# Nanobody variants against a Eubacteriales nucleotidyltransferase domain-containing protein

Target sequence: MHSNKLVGDGKLDPLLEELKNELQKVYGSHLRSIILFGSYARGDYDPESDIDIMVLVDLDDAGQRQFSNALVEKVADIFIKYGVLISVIDSNYKDFNSRASYVPFYKNVIREGVVVYAV

Starting nanobody, numbered sequentially along the chain: QVQLQESGGGLVQAGGSLRLSCTASGRTFGINLYGWFRQAPGKEREFVATVNLLLETTDYADSVKGRFTISRDNAKNTVYLQMNSLKPEDTAVYYCAASRRMLAPSGGEYSYWGQGTQVTVSS

Co-folded model of the target and the binder:
């Protein structure tokens, strides 16, 4: 398991810091957390791997849809700049926290995830 | 790239209290875990307490449960360890540690460590 090596060696840090800044512009005070998961968090990615990101917000489904176009645009801008695809899932932070111990996907995100931003 | 600075250590009589502080500076975005560890002379470093900010959980070593409380001041990037009912056995250098992981076991793999602050409890 390659825990903090992505963050620790610094190679992904510029992309992740920019993602954090851009998502703060999209969601403002609604942004609660950004989590890296998947192969980049595990350290077993290959050249074709997406960067997997979970974004936790204090918005319900309707609120999340309201920001969807802005989210997609910022993710695309980062893809153009850094040349790596970002797969983003947004979710309500209370739903995530309340279901984290028993929803298999959320358990996997918690087990392997690296926090990029949290309030 | 992250610096942790402990403060609040010192000499205290058994039964007394101390409050340790740990302030993070530098590239602190994404820090999720804060922990306190301690090391007495001739002993291995041992886990004391941890807080997970995203999951909003805390955990403590059995030897300090009910006496020590970890807490956080979000506005100041500062974590505290309130130590009450201190015993001579609590004498140690106390270290603050931090990580961006979602989970760490007790005594887990923390990425950033402070320099330590001495706590001495006299009988």
């Amino acid at each position: 398991m390659h825990s903090n090596k992505l963050v620790g060696d610094g190679k992904l840090d510029p992309l992740l810091e920019e993602l954090k800044n851009e998502l703060q512009k999209v969601y403002g005070s609604h942004l609660r957390s950004i989590i890296l998961f998947g192969s980049y968090a595990r350290g077993d990615y290959d050249p074709e791997s997406d960067i997997d990101i979970m974004v936790l917000v204090d918005l319900d489904d309707a609120g999340q849809r309201q920001f969807s176009n802005a989210l997609v645009e910022k993710v695309a801008d980062i893809f153009i700049k850094y040349g790596v695809l970002i797969s983003v899932i947004d979710s309500n932070y209370k739903d995530f926290n309340s279901r984290a111990s028993y929803v298999p996907f959320y358990k996997n995100v918690i087990r392997e995830g690296v926090v990029v931003y949290a309030v | 790239q992250v610096q942790l600075q402990e403060s609040g250590g010192g000499l205290v009589q058994a039964g007394g209290s101390l409050r340790l502080s740990c302030t993070a500076s530098g590239r602190t975005f994404g820090i999720n875990l804060y922990g306190w560890f301690r090391q007495a002379p001739g002993k291995e470093r041992e886990f004391v307490a941890t807080v997970n900010l995203l999951l909003e959980t805390t955990d403590y070593a059995d030897s300090v449960k009910g006496r020590f409380t970890i807490s956080r001041d979000n506005a100041k990037n500062t974590v505290y360890l309130q130590m009450n009912s201190l015993k001579p056995e609590d004498t140690a250098v106390y270290y603050c540690a931090a990580s961006r992981r979602m989970l760490a076991p007790s005594g887990g793999e923390y990425s950033y460590w402070g320099q330590g602050t001495q706590v001495t409890v006299s009988s």

All structures and changes in binding described here are computed predictions, with no measurement to confirm them.

## CDR2 and the flanks of CDR3

The starting nanobody is the first baseline. Its CDR2 mutation p.Glu56Tyr replaces a glutamate that only grazes target Arg32, and is predicted to be neutral. The tyrosine lies against target Arg32 and Ser33 and hydrogen-bonds to the Arg32 backbone. The binder shifts, gaining CDR1 contacts but losing a salt bridge to target Glu17 and hydrogen bonds to Glu112 and Val115, so gains and losses may cancel.

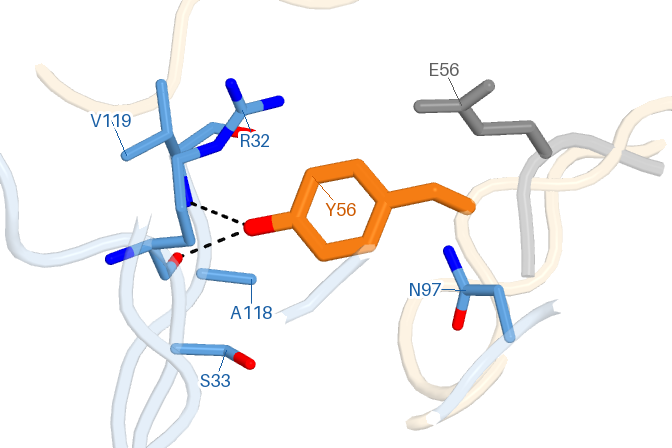
Close-up of p.Glu56Tyr, with the old side chain gray, the new one orange and target residues, including Arg32 and Ser33, blue. In every panel, a dashed line is a polar contact in that particular model; the text goes by what most predictions agree on, which may be fewer bonds.

In CDR3, p.Ser111Thr alters a serine in marginal contact with target Asn4. Predicted affinity is essentially unchanged. Threonine rests against Asn4, a contact probably too peripheral to matter.

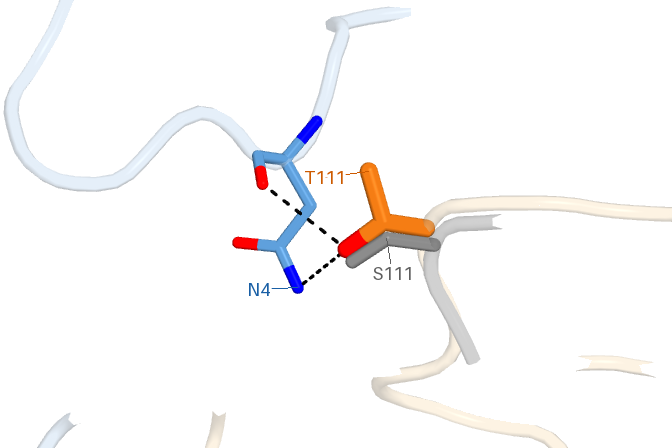
p.Ser111Thr beside target Asn4.

The mutation p.Leu55Glu puts a charge where a CDR2 leucine meets target Ile110. It is expected to reduce affinity. No reliable complex emerges, plausibly because a carboxylate is a poor partner for this nonpolar side chain.

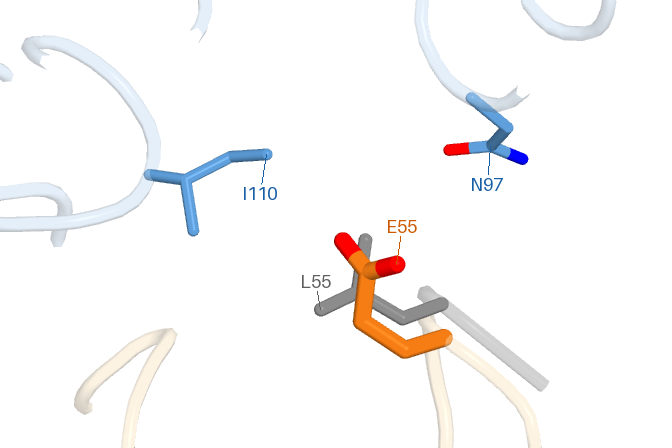
p.Leu55Glu with target Asn97 and Ile110.

With p.Ser111Asp, an acid replaces the serine that brushes target Asn4. The change is predicted to be neutral. Aspartate makes no lasting target contact, suggesting that it faces solvent.

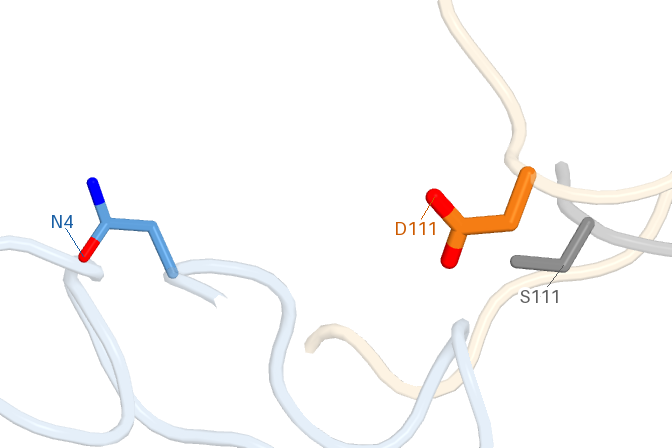
p.Ser111Asp near target Asn4.

The variant p.Arg101Thr + p.Ser111Asn changes the same serine and an arginine that touches target Val114 and hydrogen-bonds to the Glu112 backbone. Predicted affinity is lower, and the binder's placement is uncertain. Since position 111 tolerates threonine and aspartate, losing the arginine is the likelier cause, though the pair does not isolate it.

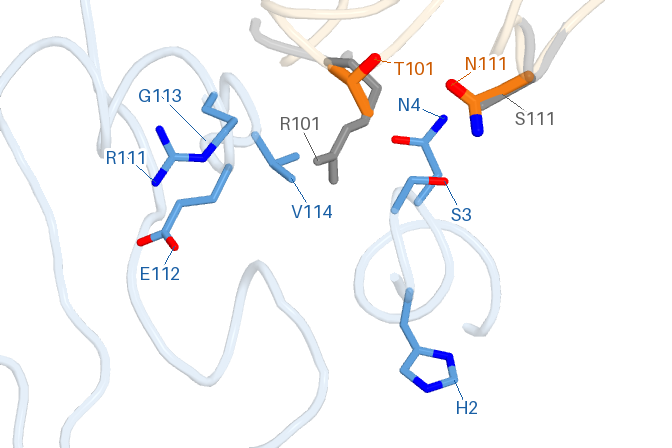
p.Arg101Thr + p.Ser111Asn overlaid on the baseline pose, with target Asn4, Glu112 and Val114.

## The target's Val115 strand and its surroundings

In CDR1, p.Asn32Met lengthens a side chain that sits against target Val115. Little change in affinity is expected. Methionine reaches target Ala118 instead, the binder shifts, and its Leu54 leaves target Ile35, apparently an even trade.

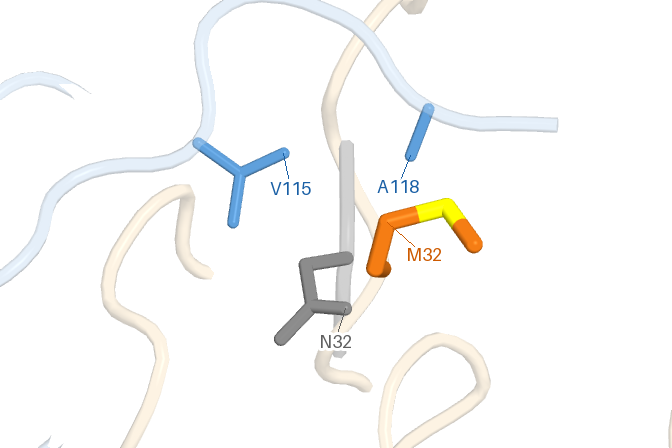
p.Asn32Met with target Val115 and Ala118.

The mutation p.Arg100Glu reverses the charge of a CDR3 residue that touches target Val7 and pairs backbone to backbone with Val115. It is predicted to improve binding and joins the baseline. Glutamate keeps the backbone hydrogen bond but not the Val7 contact. Elsewhere, binder Arg27 gains a salt bridge to target Asp13, binder Phe29 a backbone hydrogen bond to target Ala118, and binder Leu54 a contact with target Ser33. Removing a long, positive side chain near target Lys5 may let the loops settle better.

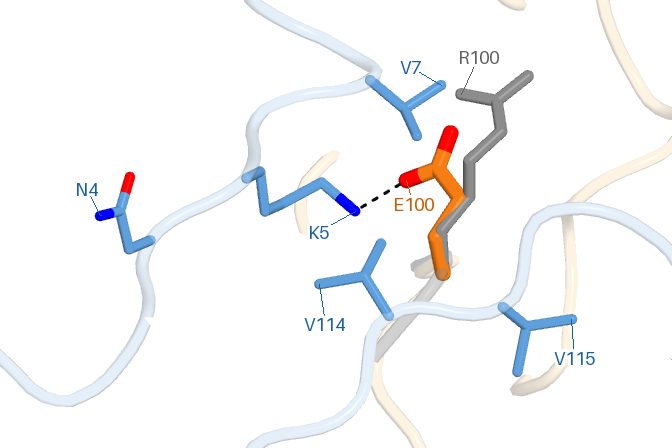
p.Arg100Glu with target Lys5, Val7 and Val115.

On this baseline, p.Glu56Tyr removes a glutamate that now forms a salt bridge with target Arg32 and a hydrogen bond with Tyr93. The mutation is predicted to be deleterious. Tyrosine hydrogen-bonds to target Ser33 and the Arg32 backbone, but the binder moves and CDR1 rearranges, losing its hydrogen bond to target Ala118. A previously neutral mutation probably costs more because the glutamate now has contacts to lose.

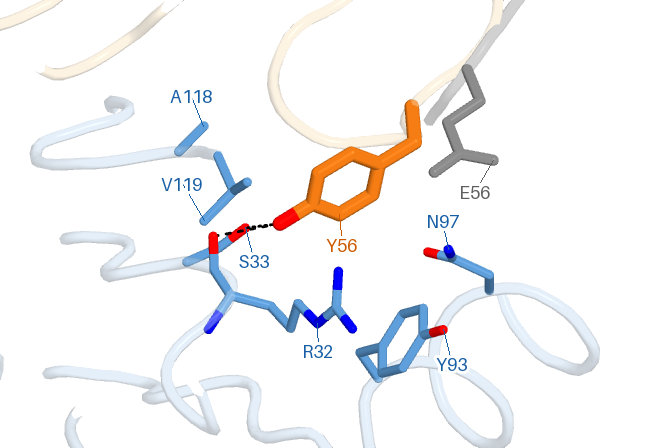
p.Glu56Tyr with target Arg32, Ser33 and Tyr93.

The variant p.Ser99Trp enlarges a CDR3 serine that has no persistent target contact. Predicted affinity is much lower, and no dependable bound arrangement is found. The indole may crowd the interface or distort the loop beside the backbone pairing of binder Glu100.

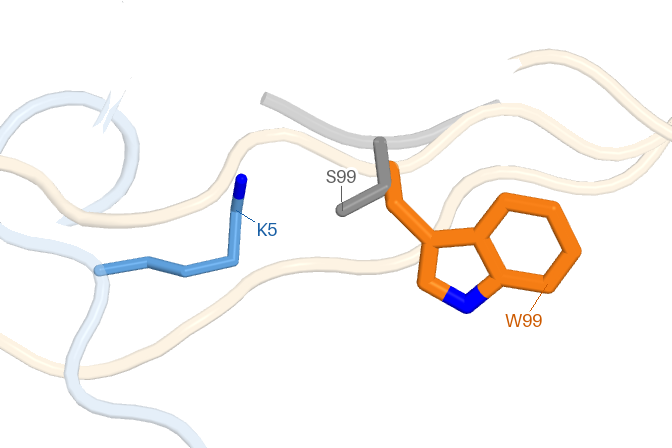
p.Ser99Trp superimposed on the baseline pose, with target Lys5.

In CDR1, p.Arg27Lys exchanges an arginine that forms salt bridges with target Asp13 and Glu17. It is predicted to be neutral. Lysine retains only the Glu17 bridge, and binder Phe29 loses contact with that target residue. Either positive side chain seems adequate beside this acidic patch.

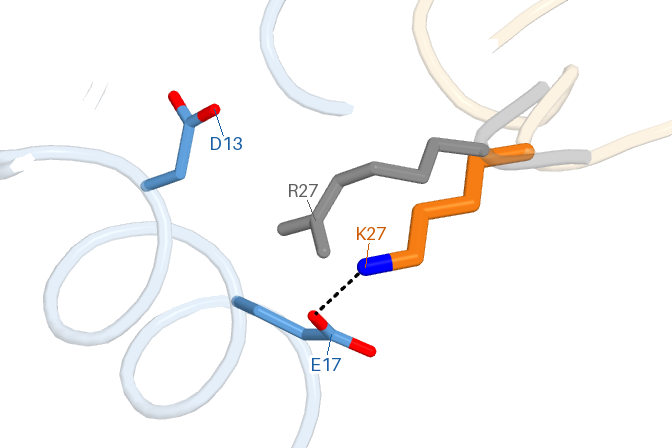
p.Arg27Lys with target Asp13 and Glu17.

The pair p.Glu100Asp + p.Ser111Met shortens the residue whose backbone bonds to target Val115 and replaces a serine now without a stable contact. It is expected to reduce affinity sharply. The complex cannot be modelled reliably, so contacts offer no explanation and neither mutation can be singled out.

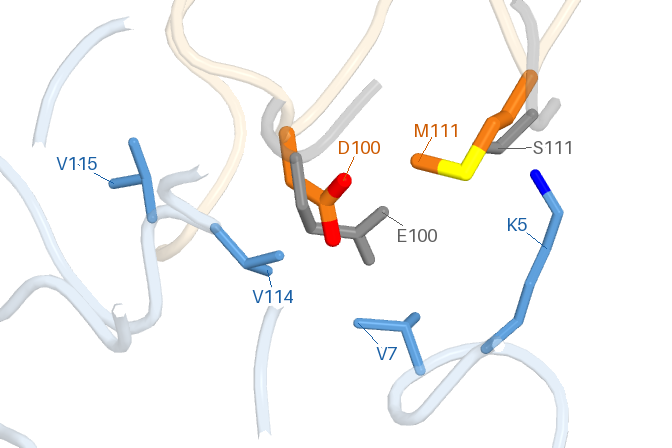
p.Glu100Asp + p.Ser111Met with target Lys5, Val114 and Val115.

With p.Asn32Leu, a nonpolar residue of similar size replaces the asparagine against target Val115. This is predicted to impair binding severely, leaving no well-defined pose. Because methionine is tolerated here, the trouble may be leucine's branched tip, which adapts less easily than a flexible, straight chain.

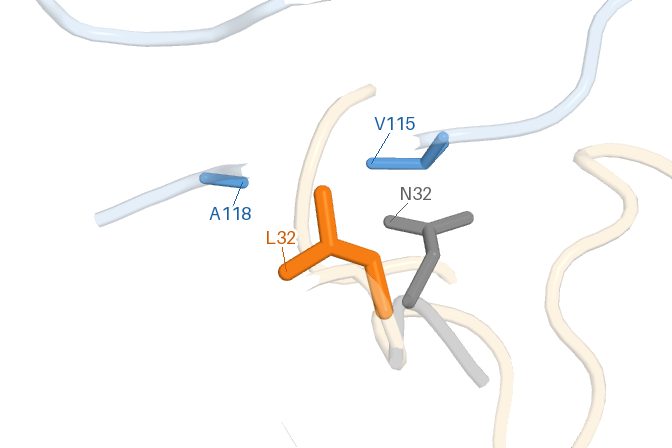
p.Asn32Leu with target Val115 and Ala118.

The variant p.Phe29Glu + p.Ile31Val alters two CDR1 residues. The phenylalanine lies against target Glu17 and Lys20 and shares a backbone hydrogen bond with target Ala118, which the isoleucine only skims. Predicted affinity is higher, and both mutations enter the baseline. Binder Glu29 keeps the backbone bond, touches target Lys20 and Tyr117 and forms a salt bridge with Lys20, while binder Val31 makes no lasting contact. The new bridge may outweigh repulsion from target Glu17 and the loss of bridges to target Asp13 and Arg32, but the two mutations are not tested separately.

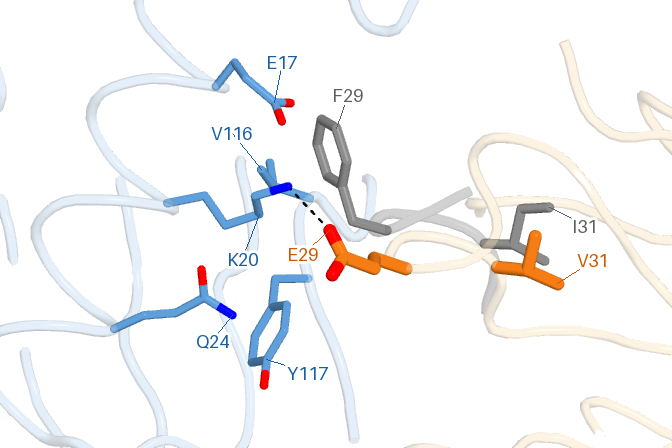
p.Phe29Glu + p.Ile31Val with target Glu17, Lys20 and Tyr117.

Next, p.Asn32Val replaces the asparagine that contacts target Val115. It is expected to enhance affinity greatly and is carried forward. Valine stays against Val115, binder Leu54 joins it there, and binder Leu103 reaches target Arg111, although binder Met102 loses its contact with target Phe96 and its backbone bond to target Gly113. Given the methionine and leucine results, albeit on earlier baselines, compact shape probably matters more than hydrophobicity alone.

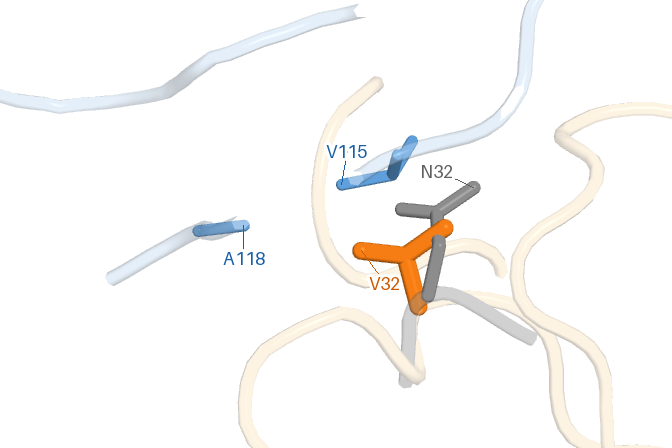
p.Asn32Val with target Val115 and Ala118.

## The centre of CDR3

The mutation p.Met102Leu changes a methionine nestled among target Ile35, Ile110, Gly113 and Val115. Predicted affinity stays about level, and the baseline keeps methionine. Leucine touches the same residues except Gly113, which seems enough to satisfy this hydrophobic patch.

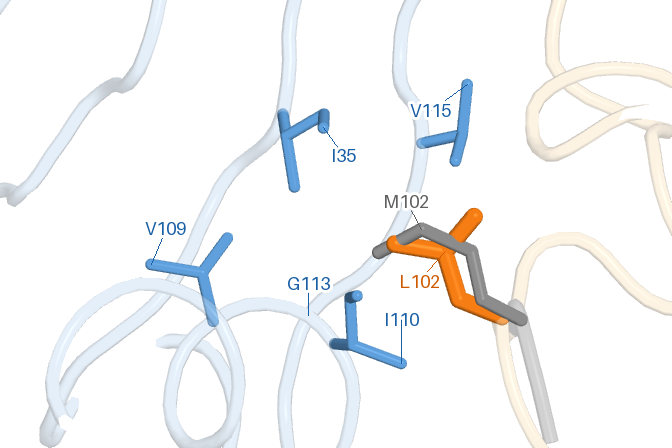
p.Met102Leu with target Ile35, Ile110, Gly113 and Val115.

With p.Glu100Asn, an amide replaces the glutamate that now touches target Leu6 and pairs with the Val115 backbone. The mutation is predicted to be neutral and is not retained. Asparagine preserves both interactions and adds a hydrogen bond to that backbone. The earlier predicted gain here therefore probably owes more to removing arginine than to adding negative charge.

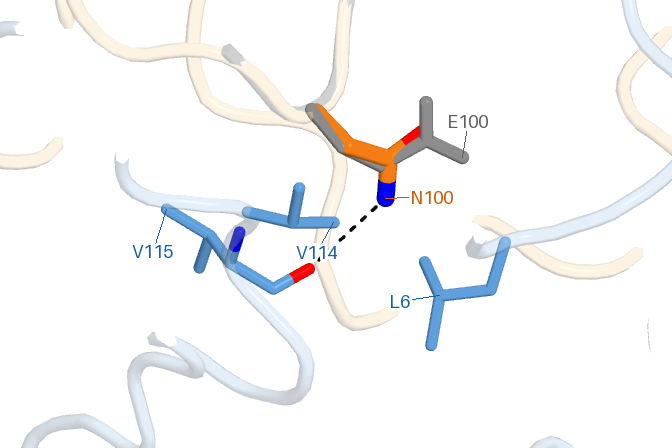
p.Glu100Asn with target Leu6, Val114 and Val115.

The variant p.Met102Ile replaces the methionine contacting target Ile35, Ile110, Gly113 and Val115. It is predicted to impair binding. Isoleucine has the same partners as leucine does, but binder Leu54 leaves target Val115, binder Leu103 leaves target Arg111, and binder Arg27 approaches the like charge of target Lys20. Branching next to the backbone may disturb how the loops sit.

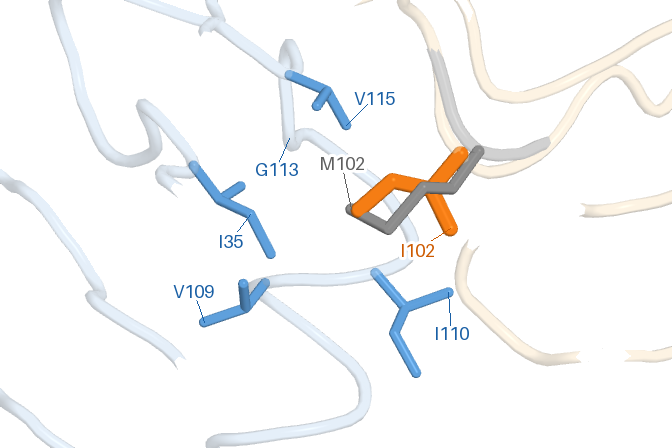
p.Met102Ile with target Ile35, Ile110, Gly113 and Val115.

The mutation p.Arg101Phe substitutes a ring for the arginine that lies on target Val114 and now hydrogen-bonds to the backbones of target Ala41 and Glu112. It is predicted to be strongly deleterious, and no trustworthy pose results. A phenyl group cannot donate those hydrogen bonds, a likely cause that also fits the earlier variant with threonine here.

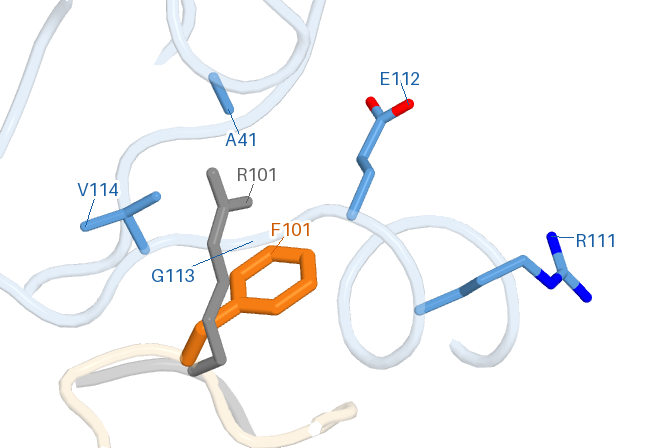
p.Arg101Phe overlaid on the baseline pose, with target Ala41, Glu112 and Val114.

## The whole interface

The top-ranked design is p.Phe29Glu + p.Ile31Val + p.Asn32Val + p.Arg100Glu. Its interface is modelled with confidence, and its predicted affinity is far higher than that of the starting nanobody.

Final sequence: QVQLQESGGGLVQAGGSLRLSCTASGRTEGVVLYGWFRQAPGKEREFVATVNLLLETTDYADSVKGRFTISRDNAKNTVYLQMNSLKPEDTAVYYCAASERMLAPSGGEYSYWGQGTQVTVSS

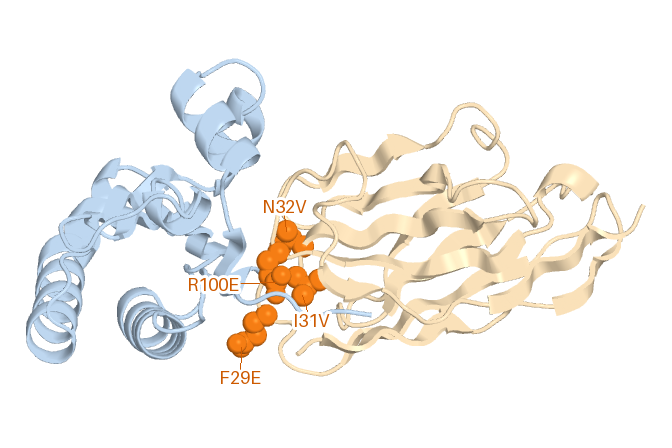
The final complex, with the target pale blue, the binder pale orange and side chains that differ from the start as orange spheres.

The predictions favor a binder that follows the target's C-terminal strand, with backbone hydrogen bonds from binder positions 100 and 29 to target Val115 and Ala118. Glutamate or asparagine suits position 100 better than arginine. The target's hydrophobic patch of Ile35, Ile110 and Val115 is best covered by a compact valine at binder position 32, leucines at 54, 55 and 103, and methionine or leucine at 102.

Around this core, the models favor binder Arg101 to bond with the target backbone, binder Glu56 facing target Tyr93, and binder Glu29, tested only together with Val31, facing target Lys20. Binder position 27 accepts arginine or lysine, and 111 accepts serine, threonine or aspartate.

The predictions argue against leucine at binder position 32, glutamate at 55, tryptophan at 99, isoleucine at 102 and phenylalanine at 101, and against tyrosine at 56 once the glutamate there is engaged. They also disfavor the pairs p.Arg101Thr + p.Ser111Asn and p.Glu100Asp + p.Ser111Met.